# Shaping a minibinder for a Microbacterium response regulator

The target is a response regulator transcription factor from Microbacterium, possibly just one domain of it: MGASSPMIAVVIDDDAAERSSVIEVLARAGLAVHSVSPATAVESVRRYSPVVTVLSIDIPDIPDTDGFEIARRIRAESATYLVVLSTRSAQSDVILGYQSGADCYMTKPLRPLELRARVEAMLRRARRS

The starting design is a minibinder of 71 residues: MKDELKKKFDSMKIELLSEIENLDIDEGEEIFLMYYDQFEKFAEENGYDDEAFDDDFEDLWDELMDRFRKR

Folding the sequences together gives this model.
Amino acid sequence: MGASSPMIAVVIDDDAAERSSVIEVLARAGLAVHSVSPATAVESVRRYSPVVTVLSIDIPDIPDTDGFEIARRIRAESATYLVVLSTRSAQSDVILGYQSGADCYMTKPLRPLELRARVEAMLRRARRS
Amino acid sequence: MKDELKKKFDSMKIELLSEIENLDIDEGEEIFLMYYDQFEKFAEENGYDDEAFDDDFEDLWDELMDRFRKR
């Protein structure tokens, strides 16, 4: 489908360097990128209707909110392709990520080429719809 | 040191480009990531800078995608 305006991506990542790397990958893929805070993540996904959302679930300074809960809330309201980034590499955490609605679970440190490959695959699928 | 890493990259590139001849684009992406992982592991195990060839891997990715588009 040849839309005249770019598809949108939303990024929720509180690490400035990592966030910049994610934004660069998404922008290179032709997406209009909106970087938002964890507190506004669900509202932003609803507002922008992104094709791809990248969510870092490592939120050490936000009490009583785990990142998997944010993923579940996003999935409850959106069909966005959801990429979860996490320092948690245990199999149980990976399973929980997918159970929370992730389409892709990537462990940190961020590997920009892996993110690029996953996002481009998601865009191919979105364009076929 | 850099010569050894370059030889590894060149060898992987030749192997990868040969292997994708009979693969679809999704399979090609999976194998590309496998080679990228192997290269980073090789670099780490031998004390090389694992980011030294990131630009070369980006160029290789672009070449793969171009080959798939031309099918």

The site on the target is mostly helical. L113 and A117 offer a small nonpolar patch, surrounded by the charged residues R28, E114, R116, R118, E120, R124 and R128, with R111 on an adjoining loop. The binder meets this surface with its helices 2 and 3.

All structures and all effects of sequence changes here are inferred by computation, not measured. Each round makes one edit to the current lead, the best design so far, and compares the variant with it.

## Helix 2 opposite R124 and R111

Round 1 introduces I25Q into the starting design, where it is predicted to impair binding. The binder's I25, in helix 2, rests against the target's R124. An arginine has a stretch of nonpolar carbons beneath its charged tip, which can suit a hydrophobic neighbor. With polar glutamine here, the binder cannot be placed reliably on the target, so there are no new contacts to interpret.

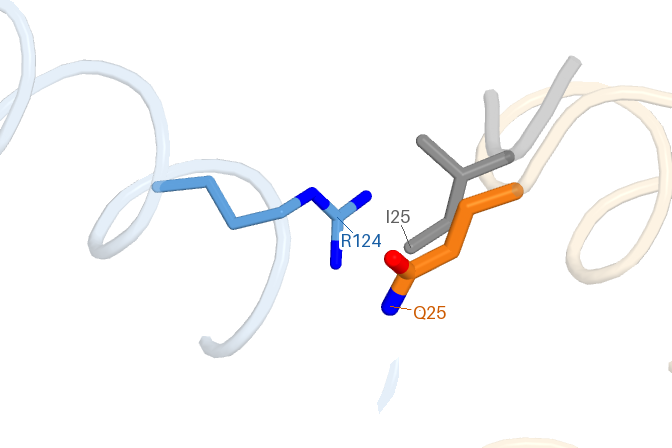
I25Q beside the target's R124, with the old side chain in gray, the new one in orange and target residues in blue. In every panel, a dashed line is a polar contact in that particular model; some don't hold up in repeat predictions, and the text doesn't count them.

Round 2 tries I25Y, and this variant probably binds worse, according to the prediction. Tyrosine offers plenty of nonpolar surface, but its ring is longer and flatter than isoleucine. The placement is again uncertain, so a poor fit against the target's R124 is only a guess. I25 stays.

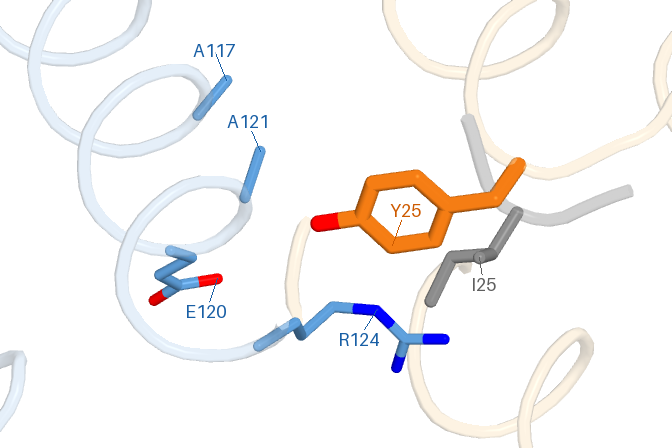
I25Y with the target's A117, E120, A121 and R124.

In round 3, the E40H variant is expected to gain affinity. Further along helix 2, the binder's E40 forms a salt bridge with the target's R111, whereas histidine lies against that arginine. Elsewhere, the binder's D62 loses its salt bridge to the target's R28. A flat ring may suit this spot better than another negative charge on an already acidic binder. E40H is carried into the current lead.

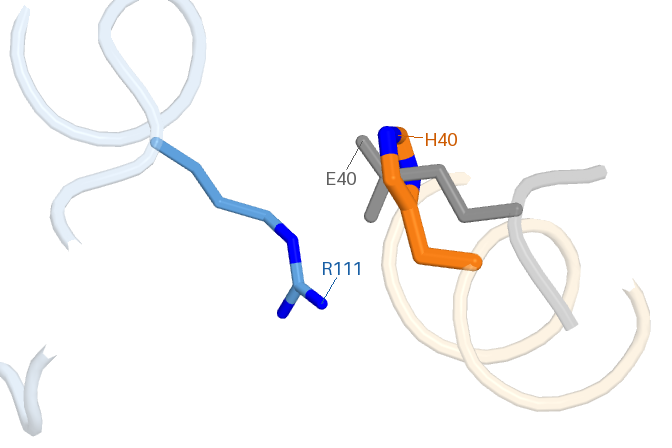
E40H next to the target's R111.

## Helix 3 and the flanks of the site

Round 4 makes W61Y, which is modelled as a better binder than the current lead. The binder's W61, in helix 3, covers the target's L113, R116, A117 and E120 and hydrogen-bonds to E120. Tyrosine keeps L113, R116 and A117 but lets go of E120, while the binder's D26 gains a salt bridge to the target's R128. The smaller ring may let the whole binder settle more comfortably. W61Y is kept.

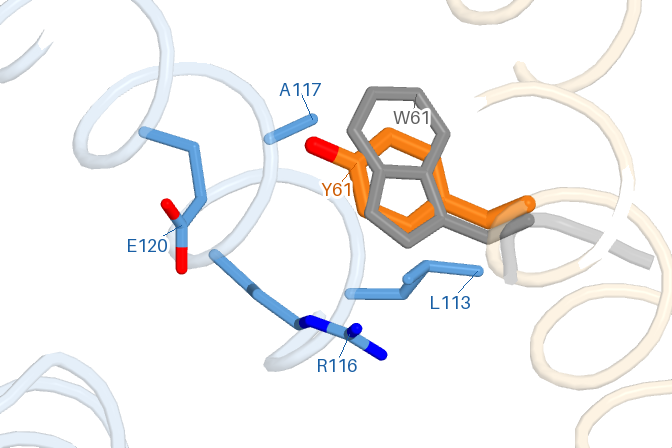
W61Y among the target's L113, R116, A117 and E120.

Round 5 brings I25Q into this updated binder, where it is predicted to weaken binding. This time the contacts can be read, and glutamine lies against the target's R124 just as isoleucine does. Reaching the same neighbor is evidently not enough, perhaps because a flexible, polar side chain fits it less snugly. The edit is dropped.

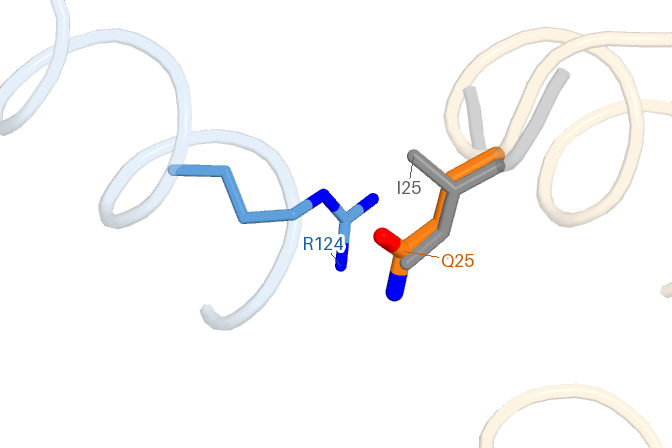
I25Q against the target's R124.

In round 6, the E58L variant is computed to bind far worse. The binder's E58, in helix 3, touches the target's L113, so leucine might seem a natural match, yet the variant has no dependable position on the target. In the starting design, E58 also pairs with the target's R28 and R116, which suggests that its negative charge matters beside these arginines. E58 is retained.

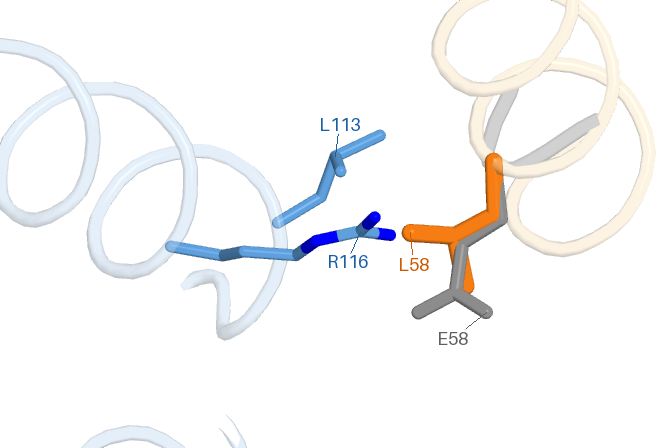
E58L near the target's L113 and R116, with the variant laid onto the earlier design's pose.

Round 7 tests D50Y, which is expected to keep about the affinity of the current lead. From a binder loop, D50 forms a salt bridge with the target's R111, while tyrosine finds no lasting partner. The binder's H40 also loses a hydrogen bond to R111, and its E44 a salt bridge. These polar links seem to contribute little, perhaps because water competes for them. With no gain, the edit is set aside.

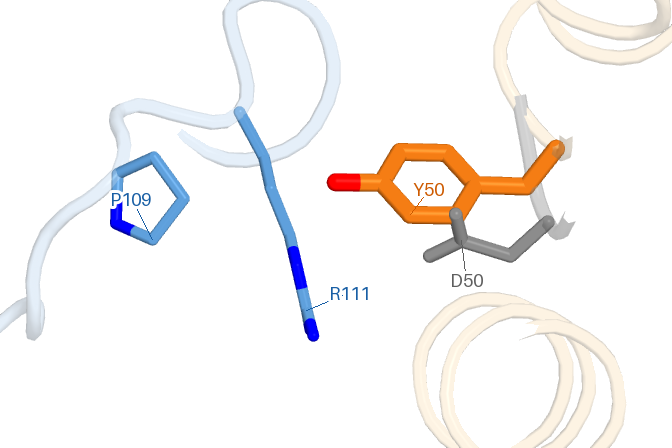
D50Y with the target's P109 and R111.

Round 8 makes Y61S, predicted to be a much poorer binder than the current lead. The binder's Y61 spreads its ring over the target's L113, R116 and A117. Serine keeps a hydroxyl but has almost none of that surface, and the modelled complex becomes unreliable. The likely lesson is that this position needs enough bulk to cover the patch. Y61 stays.

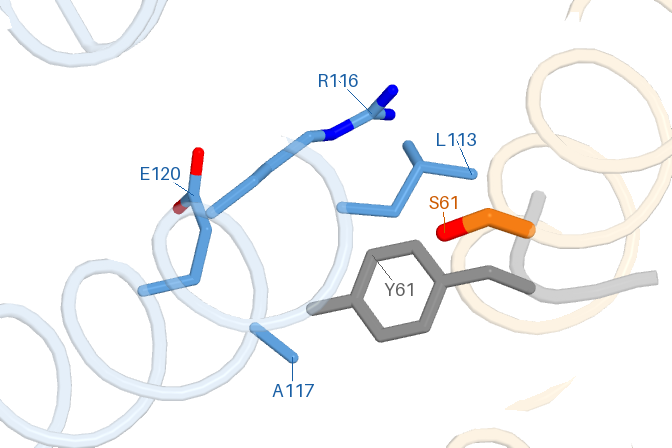
Y61S facing the target's L113, R116, A117 and E120.

In round 9, E44D has essentially no effect on predicted binding. The binder's E44, in helix 2, reaches the target's R111 to form a salt bridge. Aspartate has the same charge but is a carbon shorter, and only grazes it. As in round 7, a bridge to R111 appears dispensable. The current lead is unchanged.

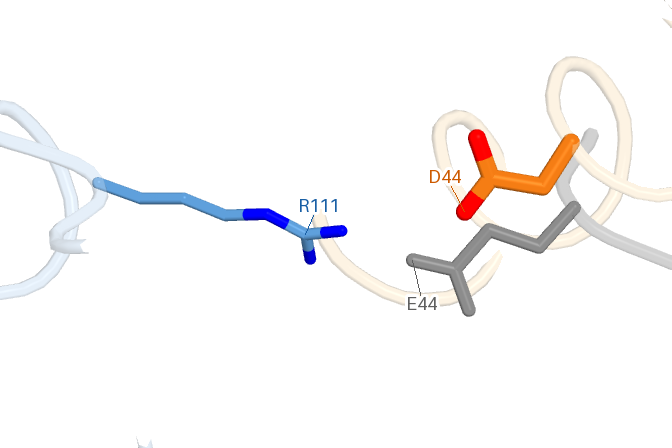
E44D near the target's R111.

The K41Q variant of round 10 probably binds about equally, by the same kind of prediction. Neither lysine nor glutamine at this helix 2 position holds a contact with the target. The neighboring H40 loses its hydrogen bond to the target's R111, at no apparent cost. The edit is not taken up.

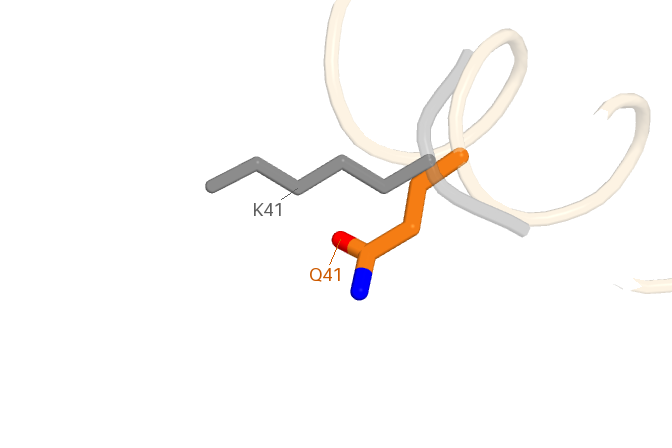
K41Q, with no target residue close enough to be drawn.

## Around L113 and A117, and outward

In round 11, the L33F variant is expected to lose a great deal of affinity. The binder's L33, midway along helix 2, fits against the target's E114, A117 and R118, and phenylalanine touches the same residues. However, the binder's E29 loses contact with A117, and its E44 loses the bridge to R111. The larger, rigid ring may prop the helix away from the target. L33 is kept.

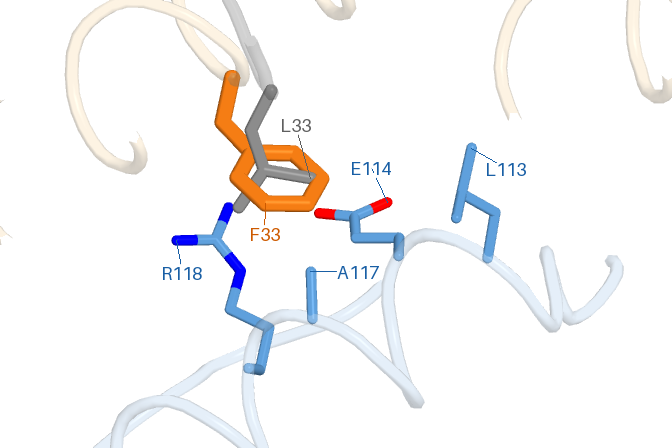
L33F with the target's L113, E114, A117 and R118.

Round 12 makes Y36F, modelled as a stronger binder than the current lead. The binder's Y36, one turn along from L33, touches the target's R111, L113 and E114. Phenylalanine keeps R111 and L113 and gives up E114. The only chemical difference is the hydroxyl, which may be costly to shield from water or may crowd E114. Y36F joins the current lead.

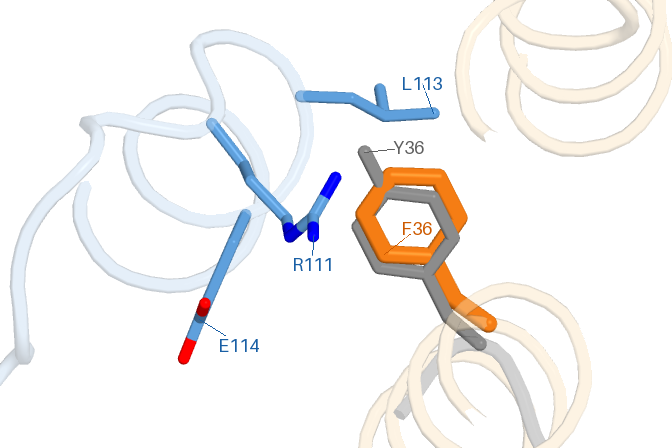
Y36F beside the target's R111, L113 and E114.

When round 13 introduces D66A, predicted binding stays about the same. Position 66 is in the binder's helix 3, and neither aspartate nor alanine there stays in touch with the target. Removing a negative charge outside the contact area seems to matter little, and the edit is left out.

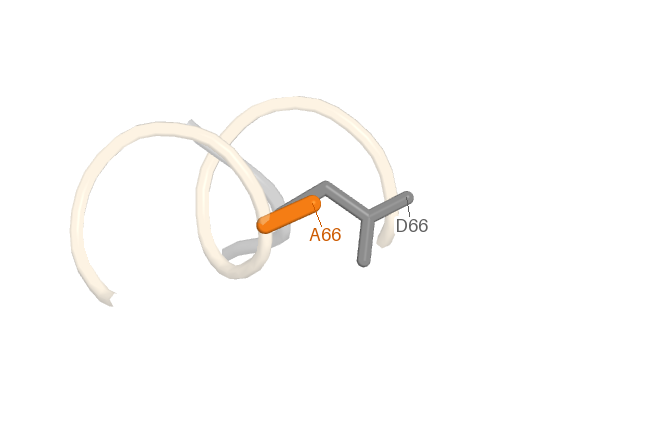
D66A, with no target residue near enough to appear.

Round 14 tries I25M, a variant computed to bind less well. Methionine is nonpolar and still lies against the target's R124, and the binder's Y61 even gains a hydrogen bond to the target's E120. The contacts do not explain the loss, though methionine's flexible chain may be a poor substitute for compact, branched isoleucine. I25 stays.

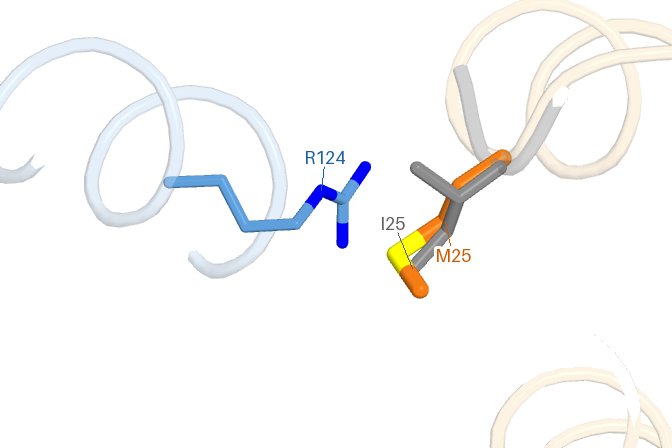
I25M against the target's R124.

In round 15, the Y61W variant is expected to lose much of its affinity. Tryptophan keeps the target's L113, R116 and A117 and adds contact with E120, including a hydrogen bond. Meanwhile, the binder's D26 loses its salt bridge to the target's R128, and its E58 loses one to R116. This mirrors round 4 and suggests that the larger ring makes its own contacts at the expense of others. Y61 remains.

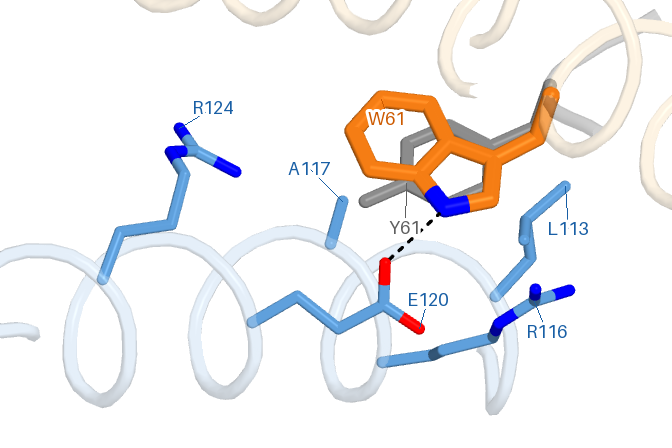
Y61W with the target's L113, R116, A117, E120 and R124.

Round 16 repeats L33F, now alongside F36, and the result is predicted to be a far worse binder than the current lead. Compared with leucine, the ring keeps the target's E114 and A117 but trades R118 for L113. The binder's E29 once more loses contact with A117. Seeing this in both backgrounds supports the idea that phenylalanine is too bulky here, and the edit is discarded.

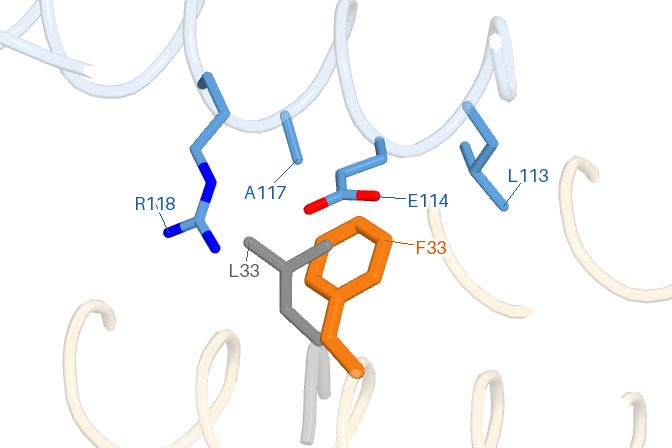
L33F among the target's L113, E114, A117 and R118.

## The two ends of helix 2

Introduced in round 17, E29T improves predicted binding. The binder's E29 touches the target's A117 and forms a salt bridge with R124. Threonine keeps the A117 contact and hydrogen-bonds to R124 instead, while the binder's Y61 now meets the target's E120 and hydrogen-bonds to it. A short side chain with both a methyl and a hydroxyl may suit this border between nonpolar and charged surface. E29T is carried forward.

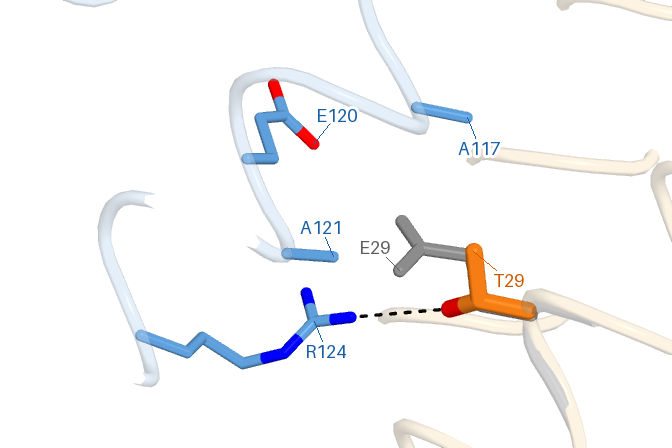
E29T with the target's A117, E120, A121 and R124.

Round 18 reverses a charge with E44K, and the variant is computed to bind about equally. Lysine gives up the salt bridge to the target's R111 and makes no stable contact in its place. The binder's D50 also loses its bridge to R111, but its D37 gains one. The arginine seems able to switch among nearby acids, which could explain the tolerance. E44 stays.

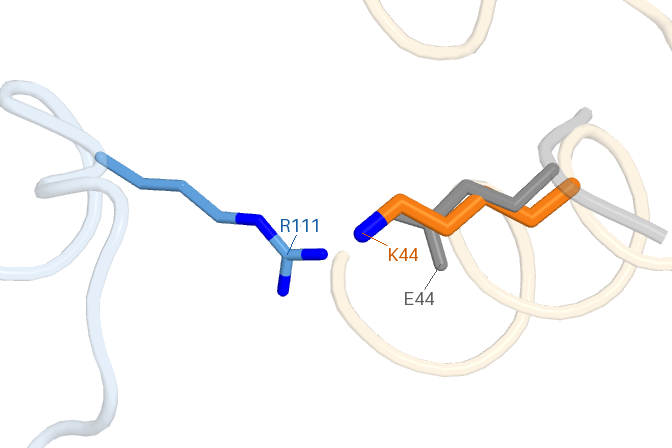
E44K near the target's R111.

In round 19, the I25L variant is expected to lose affinity. Leucine matches isoleucine in size and nonpolar character and still rests against the target's R124, so the contacts alone give no reason. Isoleucine branches closer to the backbone than leucine, methionine, glutamine or tyrosine, and that shape may be what fits here. The edit is not kept.

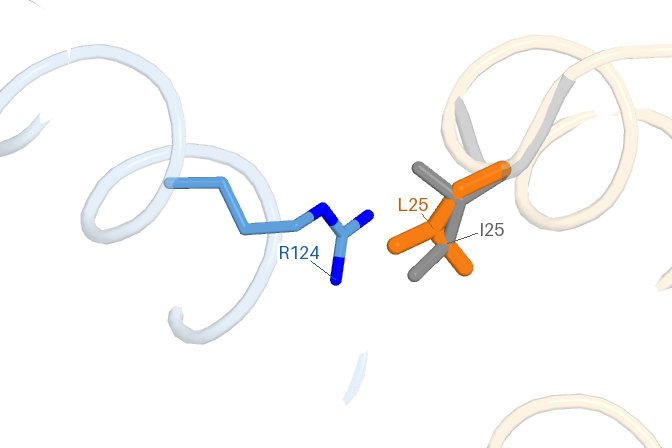
I25L beside the target's R124.

## The interface as a whole

The best design overall combines E29T, Y36F, E40H and W61Y: MKDELKKKFDSMKIELLSEIENLDIDEGTEIFLMYFDQFHKFAEENGYDDEAFDDDFEDLYDELMDRFRKR

It is predicted to bind far better than the starting design, and its interface is modelled with confidence.

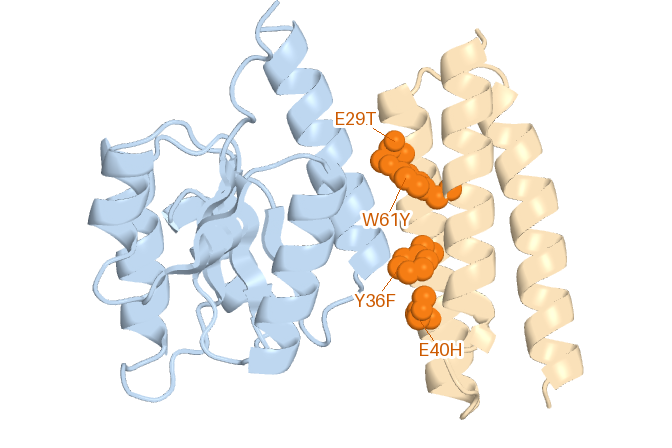
The whole final complex, with the target in pale blue, the binder in pale orange and the side chains that differ from the start as orange spheres.

For this target, the predictions favor a closely sized nonpolar core over L113 and A117. On the binder, that means leucine at 33, phenylalanine at 36 and tyrosine at 61, with the untested F32 also touching L113. Toward the target's R124, they favor isoleucine at 25 and a small, hydrogen-bonding threonine at 29. Against R111, they prefer a histidine ring at 40 to glutamate.

Charge appears to matter unevenly. Glutamate at binder position 58, by the target's L113 and R116, looks worth preserving. The binder's D26, E30 and D62 also pair with target arginines, though none is tested by an edit. The acids at 44 and 50 seem replaceable, as do the residues at 41 and 66, which lie off the interface.

The predictions argue against extra bulk at 33, against either tryptophan or a tiny side chain at 61, against leucine at 58, and against even conservative replacements for I25. Overall, they favor side chains that fit this surface over those that simply add a salt bridge or hydrogen bond.